# Side-chain replacements in a minibinder against a plant CHCH domain protein

The target is a CHCH domain-containing protein from Viridiplantae.

Target sequence: MAEGQAPPPTSAVLMSLSKHIAVRCAKVSRVYMACKDKDANPQTCLEQGDAVTSCVIDLLKEVNAKCPEQLKAYYECMDYYSNRFTKCRKEQTDFEESCPVS

Starting minibinder: MKEVIEKLKELLDKYGDNYQKLYDKALSYIAKKFEKGSFEYFEYFQQIAAIFSSDDYVENLTKFIKELEED

Predicted structure:
Amino acid sequence: MAEGQAPPPTSAVLMSLSKHIAVRCAKVSRVYMACKDKDANPQTCLEQGDAVTSCVIDLLKEVNAKCPEQLKAYYECMDYYSNRFTKCRKEQTDFEESCPVS
Amino acid sequence: MKEVIEKLKELLDKYGDNYQKLYDKALSYIAKKFEKGSFEYFEYFQQIAAIFSSDDYVENLTKFIKELEED
């Protein structure tokens, strides 16, 4: 059926996805970081940075399609508690069971 | 990169048994070191977040530092 609109990538949304981002986007993140280590010029590595952004956005869309209710509960909890992971362990567990880190 | 590695090692050594202080100090350092909105800020912010989303934050931070040293 029609998928719901993915939330904007606010800090709470990105924090809720931090484990998934760290795993799914590890390779593109390493390529970007290696590029910046070689050349600090802000105009270089733009293609590599865009790859990171695309990976994160695609991941958010996939997670929202698979477990929208659990994702929403988690990022709303994180937003309420100012991104304090320890305050939202129940919501985190529910989310990670519905959308395993991969 | 070496500067970030040295700072993270310092923070881990000083605050490794205090989850909240280590988390806050690490994020504060990243925010001072890198321009908000830059990809570098985003990358370090997300790595720190992933590390501290788990109760194994000391092990995870140690592993992250080792990975930075190998690259």
């Amino acid at each position: 059926m029609a998928e719901g609109q993915a939330p904007p990538p606010t800090s709470a949304v990105l924090m809720s996805l931090s484990k998934h981002i760290a795993v799914r986007c590890a390779k593109v993140s390493r390529v970007y970081m290696a590029c910046k280590d070689k050349d600090a010029n802000p105009q270089t590595c733009l293609e590599q940075g865009d790859a990171v952004t695309s990976c994160v956005i695609d991941l958010l869309k996939e997670v929202n399609a698979k477990c929208p209710e659990q994702l929403k509960a988690y990022y709303e909890c994180m937003d309420y508690y100012s991104n304090r992971f320890t305050k939202c362990r129940k919501e985190q567990t529910d989310f990670e069971e519905s959308c395993p880190v991969s | 990169m070496k500067e970030v590695i040295e700072k993270l090692k310092e923070l881990l050594d000083k605050y490794g048994d205090n989850y909240q202080k280590l988390y806050d100090k690490a994020l504060s350092y990243i925010a001072k070191k890198f321009e908000k909105g830059s990809f570098e800020y985003f990358e370090y912010f997300q790595q720190i977040a992933a590390i501290f989303s788990s109760d194994d934050y000391v092990e995870n931070l140690t592993k992250f530092i080792k990975e930075l040293e190998e690259d």

Every structure and outcome described here comes from prediction, and none has been measured.

## 1. F52L/E67M

F52L/E67M is predicted to be severely damaging relative to the starting design. Binder F52, in helix 3, rests against target F85, while E67 in helix 4 only grazes target R30. The variant has no reliable binding pose. Losing an aromatic pairing is a plausible cause, but the two replacements cannot be separated.

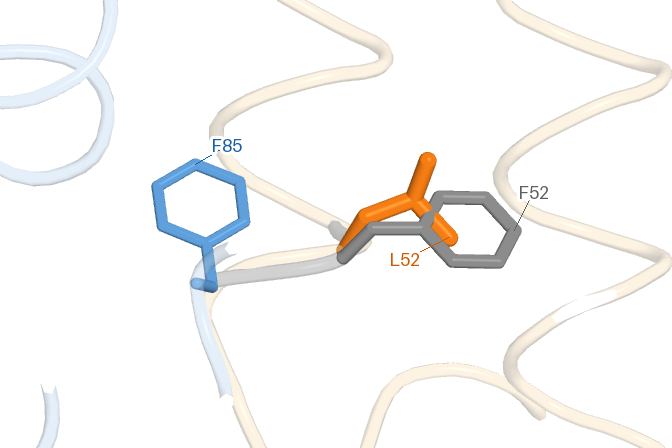
F52L beside target F85, with the old side chain in gray, the new one in orange and target residues in blue. These views use one predicted model apiece and draw its polar contacts as dashes; the description keeps to bonds found in a majority of the models.

## 2. E40Y/A50R

E40Y/A50R ranks far worse than the starting design. In binder helix 3, E40 lies against target Y32 and K36, with a backbone hydrogen bond to Y32, and A50 sits against target S18. No dependable complex is predicted. Both new side chains are larger, so crowding at either site may be responsible.

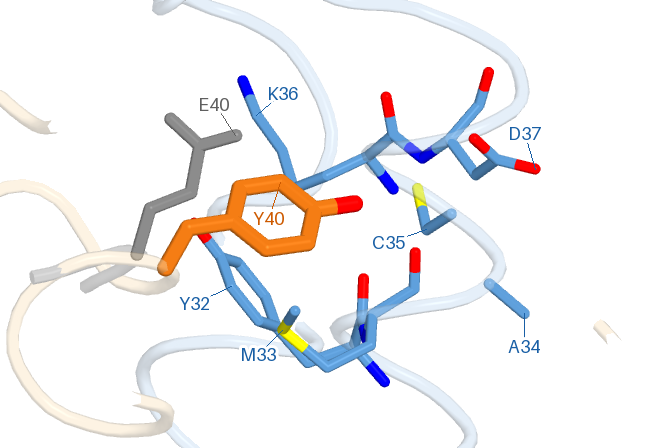
E40Y, laid onto the earlier design's pose, near target Y32, M33, K36 and D37.

## 3. F45M

F45M is computed to be favorable and becomes the running best. The phenylalanine in binder helix 3 leans on target M15, whereas the methionine makes no persistent contact with the target. The contacts do not explain the gain, though a flexible side chain may let the helix settle more comfortably.

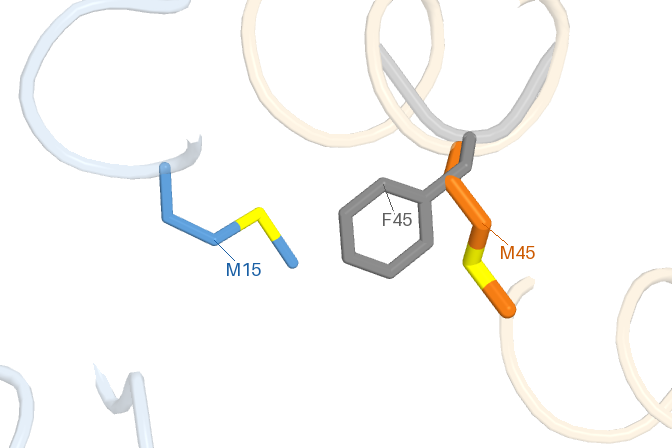
F45M with target M15.

## 4. F39E/A50Y

F39E/A50Y heavily underperforms the running best in silico. Binder F39, in helix 3, covers target Y32 and G49, and glutamate brings a charge to that ring-and-backbone surface. Tyrosine, meanwhile, needs much more room than binder A50 occupies beside target S18. Either could explain why the variant cannot be placed confidently on the target.

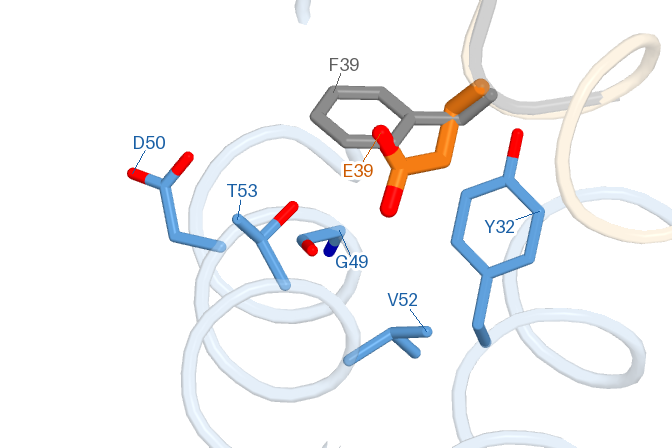
F39E, laid onto the earlier design's pose, near target Y32, G49, V52 and T53.

## 5. S53H/D71R

S53H/D71R is predicted to be tolerated, ranking about level with the running best, and is not kept. Binder S53, in helix 3, touches target K19 and F85 and makes backbone hydrogen bonds with R89 and Q92. Histidine adds hydrogen bonds to target S18 and Y74 but loses the one to Q92, and a salt bridge between binder E40 and target K36 disappears. The binder's terminal residue 71 only skims the target in either form. Gains and losses may cancel.

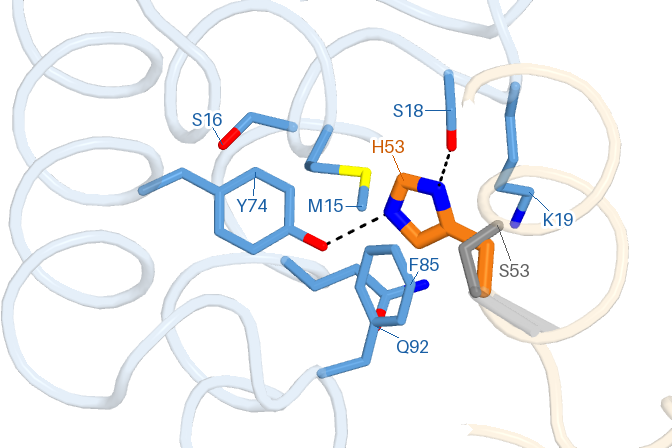
S53H among target S16, S18, K19, Y74, F85 and Q92.

## 6. Y19F

Y19F ranks worse than the running best. Binder residue 19, in helix 2, lies against target T86 with either ring, so the contacts offer no explanation. Since only the hydroxyl is removed, that group presumably contributes something, perhaps by suiting a partly polar environment or by supporting the binder's fold.

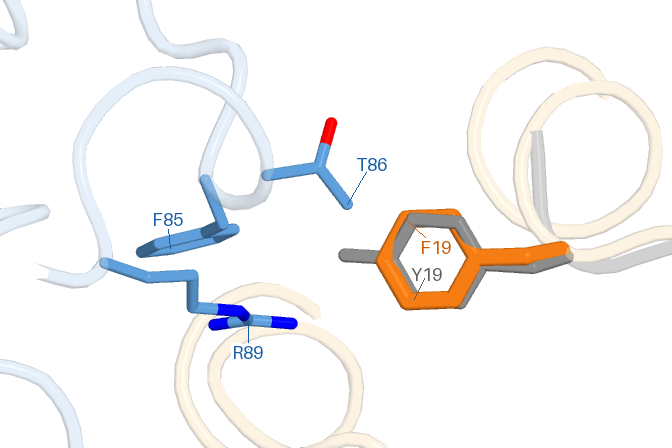
Y19F near target F85, T86 and R89.

## 7. F52V/S53E

For F52V/S53E, the computed outcome is strongly unfavorable. Valine shortens the binder side chain that meets target F85, and glutamate puts a longer, charged group where binder S53 fits against target K19 and F85. No trustworthy pose emerges. Although target K19 and R89 are basic, nearby opposite charges evidently do not rescue this pair.

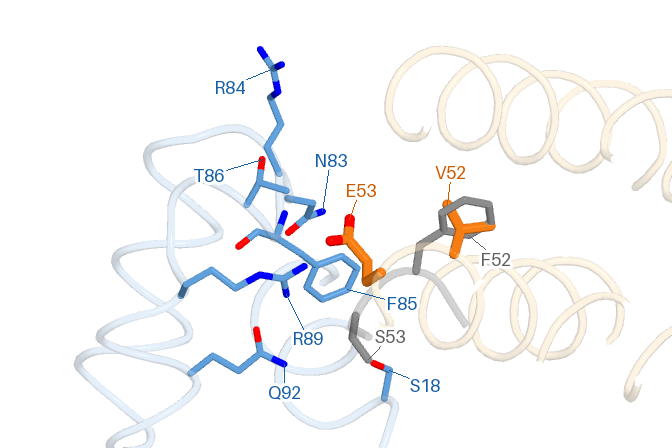
F52V/S53E, laid onto the earlier design's pose, near target S18, F85, R89 and Q92.

## 8. Y44E/S53N

Y44E/S53N ranks far below the running best. Binder Y44, in helix 3, rests on target M33, which glutamate hardly reaches. The binder's new N53 hydrogen-bonds to target S18, Y74, R89 and Q92, while binder A50 loses contact with S18. Lost hydrophobic cover on M33 or a local shift around N53 could be the cause. A richer hydrogen-bond network does not guarantee a better design.

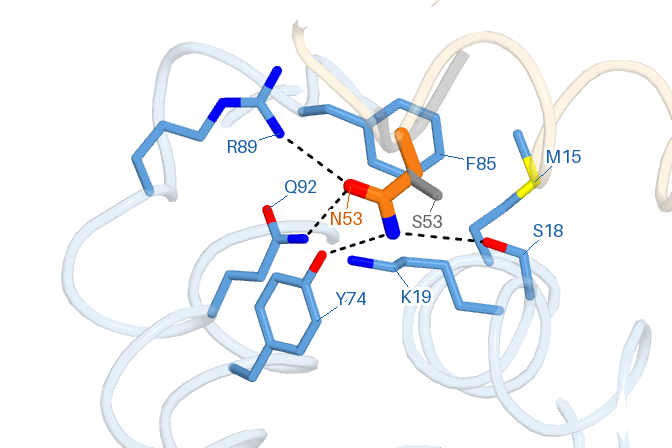
S53N among target S18, K19, Y74, F85, R89 and Q92.

## 9. Y19T

Y19T underperforms the running best in silico. Threonine retains a hydroxyl at binder position 19, but it is much shorter and no longer holds contact with target T86. Taken with Y19F, this suggests that the position benefits from the whole tyrosine, with both its ring and its polar tip.

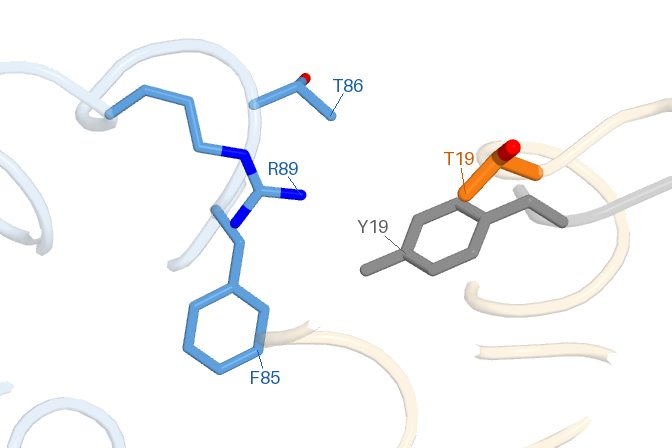
Y19T near target F85, T86 and R89.

## 10. S53M

S53M is predicted to be very damaging. Methionine preserves the binder serine's contacts with target K19, F85, R89 and Q92 and extends to S18 and Y74, while binder Q46 gains a hydrogen bond to S18. Nothing in these contacts accounts for the drop. Size alone seems an unlikely reason, given that the histidine design is tolerated, but a nonpolar side chain this long may be poorly suited to the polar groups it reaches.

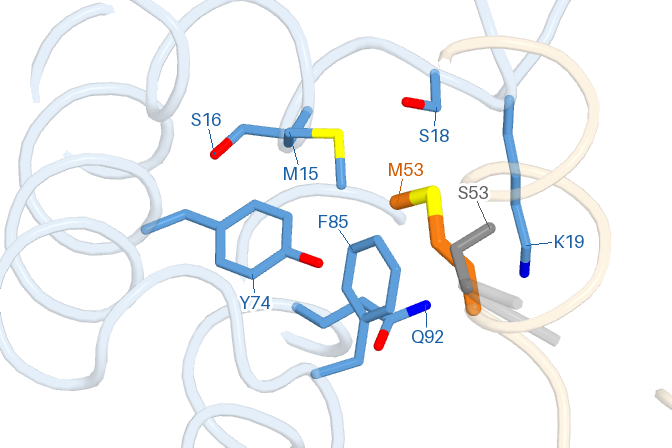
S53M among target S18, K19, Y74, F85 and Q92.

## 11. F39L/E43Y

F39L/E43Y outperforms the running best in silico by a wide margin and takes its place. Binder L39 keeps the phenylalanine's contacts with target Y32 and G49. One turn along helix 3, binder E43 hydrogen-bonds to target S29 and touches Y32, M33 and V52, whereas Y43 lies against only S29 and M33. Binder E40 gains packing against target Y32 and M33, and binder F42 reaches target I21.

Removing a charge from a largely hydrophobic patch may help, as may a better seating of the helix. Neither replacement can be credited alone.

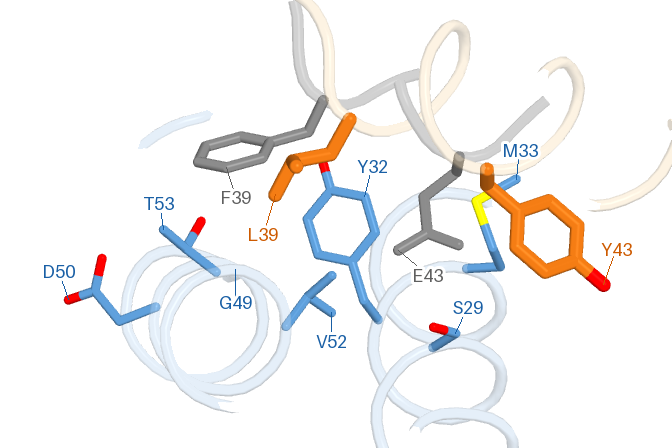
F39L/E43Y against target S29, Y32, M33, G49 and V52.

## 12. Q20N/Q46I

Q20N/Q46I is predicted to be advantageous, and both replacements join the running best. In binder helix 2, Q20 only brushes target R84, but the shorter N20 hydrogen-bonds to it. In helix 3, binder Q46 touches target L14 and hydrogen-bonds to its backbone, while I46 instead nestles against S18, I21 and A22. Binder A50 also gains contact with target K19. Isoleucine seems well matched to this mostly nonpolar helix face, though the gain could come from either site.

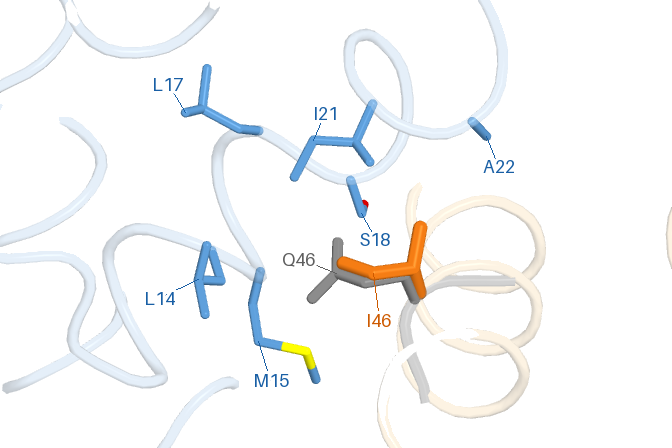
Q46I beside target L14, S18, I21 and A22.

## 13. F52I

F52I is computed to be unfavorable against the new running best. Isoleucine still meets target F85, but the neighboring binder S53 loses contact with target K19. As a lone replacement, it suggests that hydrophobicity is not enough here. A flat aromatic ring may fit F85 better and help position the end of helix 3.

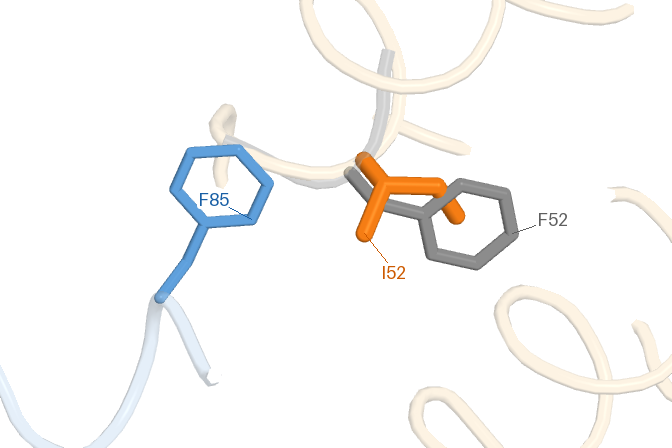
F52I with target F85.

## 14. Y23Q/E35D

With Y23Q/E35D the ranking is essentially unchanged, and the running best stays. Binder Y23, in helix 2, lies on target F85 and hydrogen-bonds to the backbone of N83, whereas glutamine keeps only a glancing contact with F85. Binder loop residue 35 has no lasting target contact either way, and binder F42 loses target I21. The tyrosine's contacts therefore appear dispensable, at least in this combination.

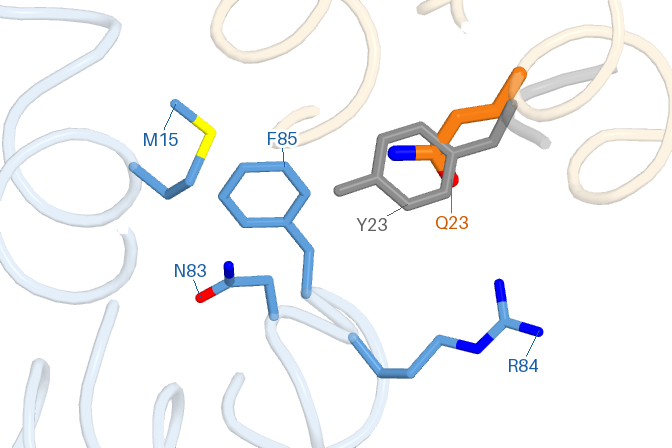
Y23Q near target M15, N83, R84 and F85.

## 15. A49V

A49V ranks far worse than the running best. Binder A49, in helix 3, is tucked against target M15 and F85. Valine keeps both and adds S18, but binder helix 2 loses its hold: Y19 leaves target T86, and the hydrogen bonds from N20 to target R84 and from Y23 to target N83 disappear. The extra methyl groups probably act as a wedge, so that a small local addition disrupts contacts farther away.

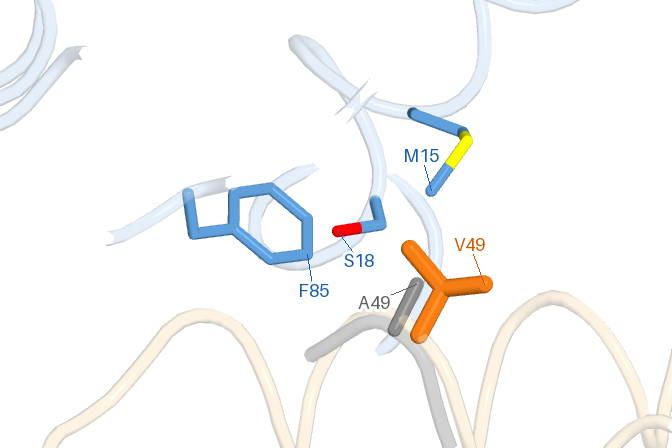
A49V among target M15, S18 and F85.

## 16. F52I/S53A

In silico, F52I/S53A underperforms the running best. Binder I52 still touches target F85. Binder A53 retains the serine's packing on target K19 and F85, along with the backbone hydrogen bonds to R89 and Q92. Because F52I alone also ranks worse, the missing ring may be enough to explain the result, and there is no clear evidence that the serine hydroxyl is needed.

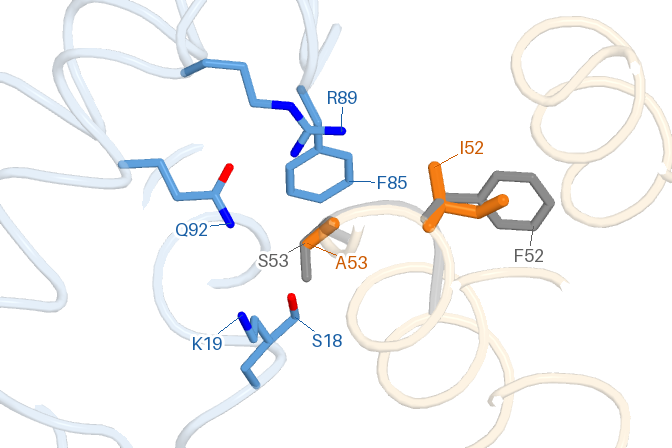
F52I/S53A near target S18, K19, F85, R89 and Q92.

## 17. M1L/F52L

M1L/F52L is predicted to be damaging and is not kept. The binder's first residue loses a marginal contact with target D37, and L52 stays against target F85. Binder Y23 gains contact with target R84 and binder E67 forms a salt bridge with target R30, but binder N20 loses its hydrogen bond to R84 and binder S53 leaves target K19. The result fits a preference for phenylalanine at 52, although M1L may contribute.

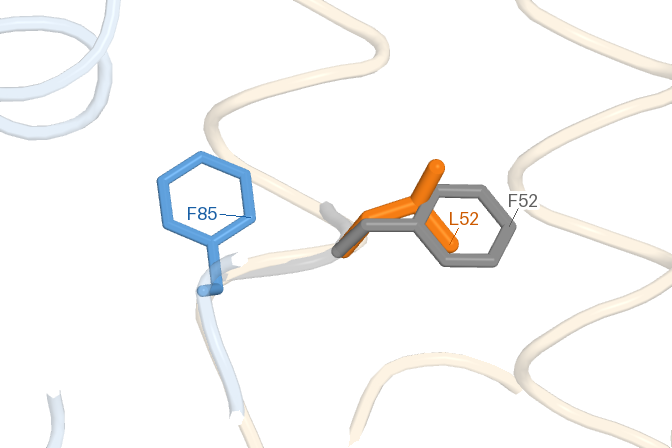
F52L with target F85.

## 18. E40G/A50I

E40G/A50I is computed to be highly unfavorable. Binder E40 hydrogen-bonds to target Y32 and lies across Y32, M33 and K36. Glycine leaves only a faint contact with Y32 and tends to destabilize helices. Binder I50 keeps the alanine's packing on target S18 and K19 and adds A22, but loses the backbone hydrogen bond to S18.

Binder I46 is no longer against A22, binder Y43 leaves target S29, and binder N20 releases target R84. Crowding at 50, the gap at 40, or both may unseat the helix.

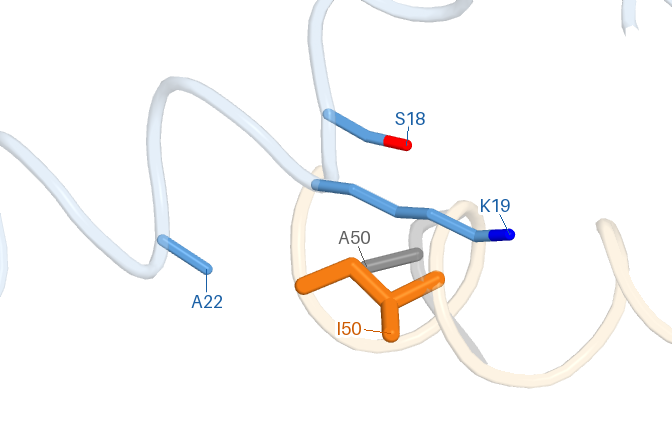
A50I against target S18, K19 and A22.

## What the target wants from a binder

The best design overall is design 12, which carries Q20N/F39L/E43Y/F45M/Q46I. It ranks far better than the start, and its interface is predicted with confidence.

Final minibinder: MKEVIEKLKELLDKYGDNYNKLYDKALSYIAKKFEKGSLEYFYYMIQIAAIFSSDDYVENLTKFIKELEED

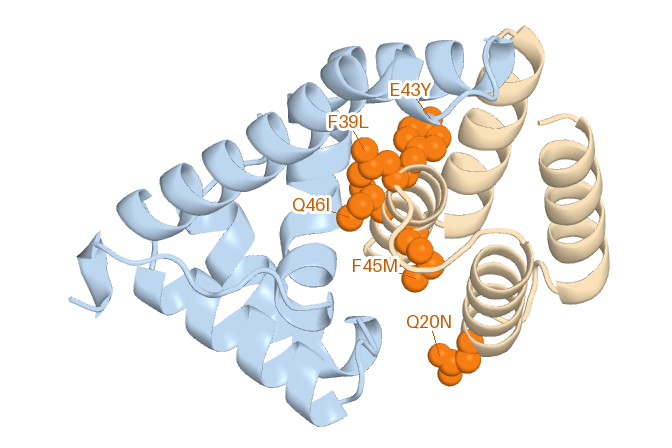
The whole final complex, with the target in pale blue, the binder in pale orange and side chains that differ from the start as orange spheres.

The predictions favor a largely hydrophobic face on binder helix 3, which carries most of the interface. Binder L39, Y43 and Y44 cover the target patch around Y32, M33 and G49, with E40 adding a hydrogen bond to Y32. Binder F42, never varied, meets target L14, I21, V52 and V56, and binder I46 lies against target S18, I21 and A22. Methionine is preferred to phenylalanine at binder position 45, despite making no steady contact.

Farther along the helix, the predictions favor alanine at binder position 49 and probably at 50, where every larger residue comes in a paired design that ranks far worse. Binder position 52 does best with phenylalanine against target F85. Serine suits binder position 53, and histidine appears acceptable.

At the edge of the interface, binder Y19 is favored against target T86, while Y23 looks replaceable. Binder N20 hydrogen-bonds to target R84, and the untested binder residues D24 and D55 form salt bridges with target R84 and R89, respectively.

The predictions argue against added bulk at binder position 49, aliphatic residues at 52, methionine at 53 and loss of the tyrosine at 19. With less certainty, they also discourage bulk at 50, glutamate at 39, 44 or 53, and glycine or tyrosine at 40. Throughout, they favor side chains that let the whole binder sit well over those that merely add local contacts.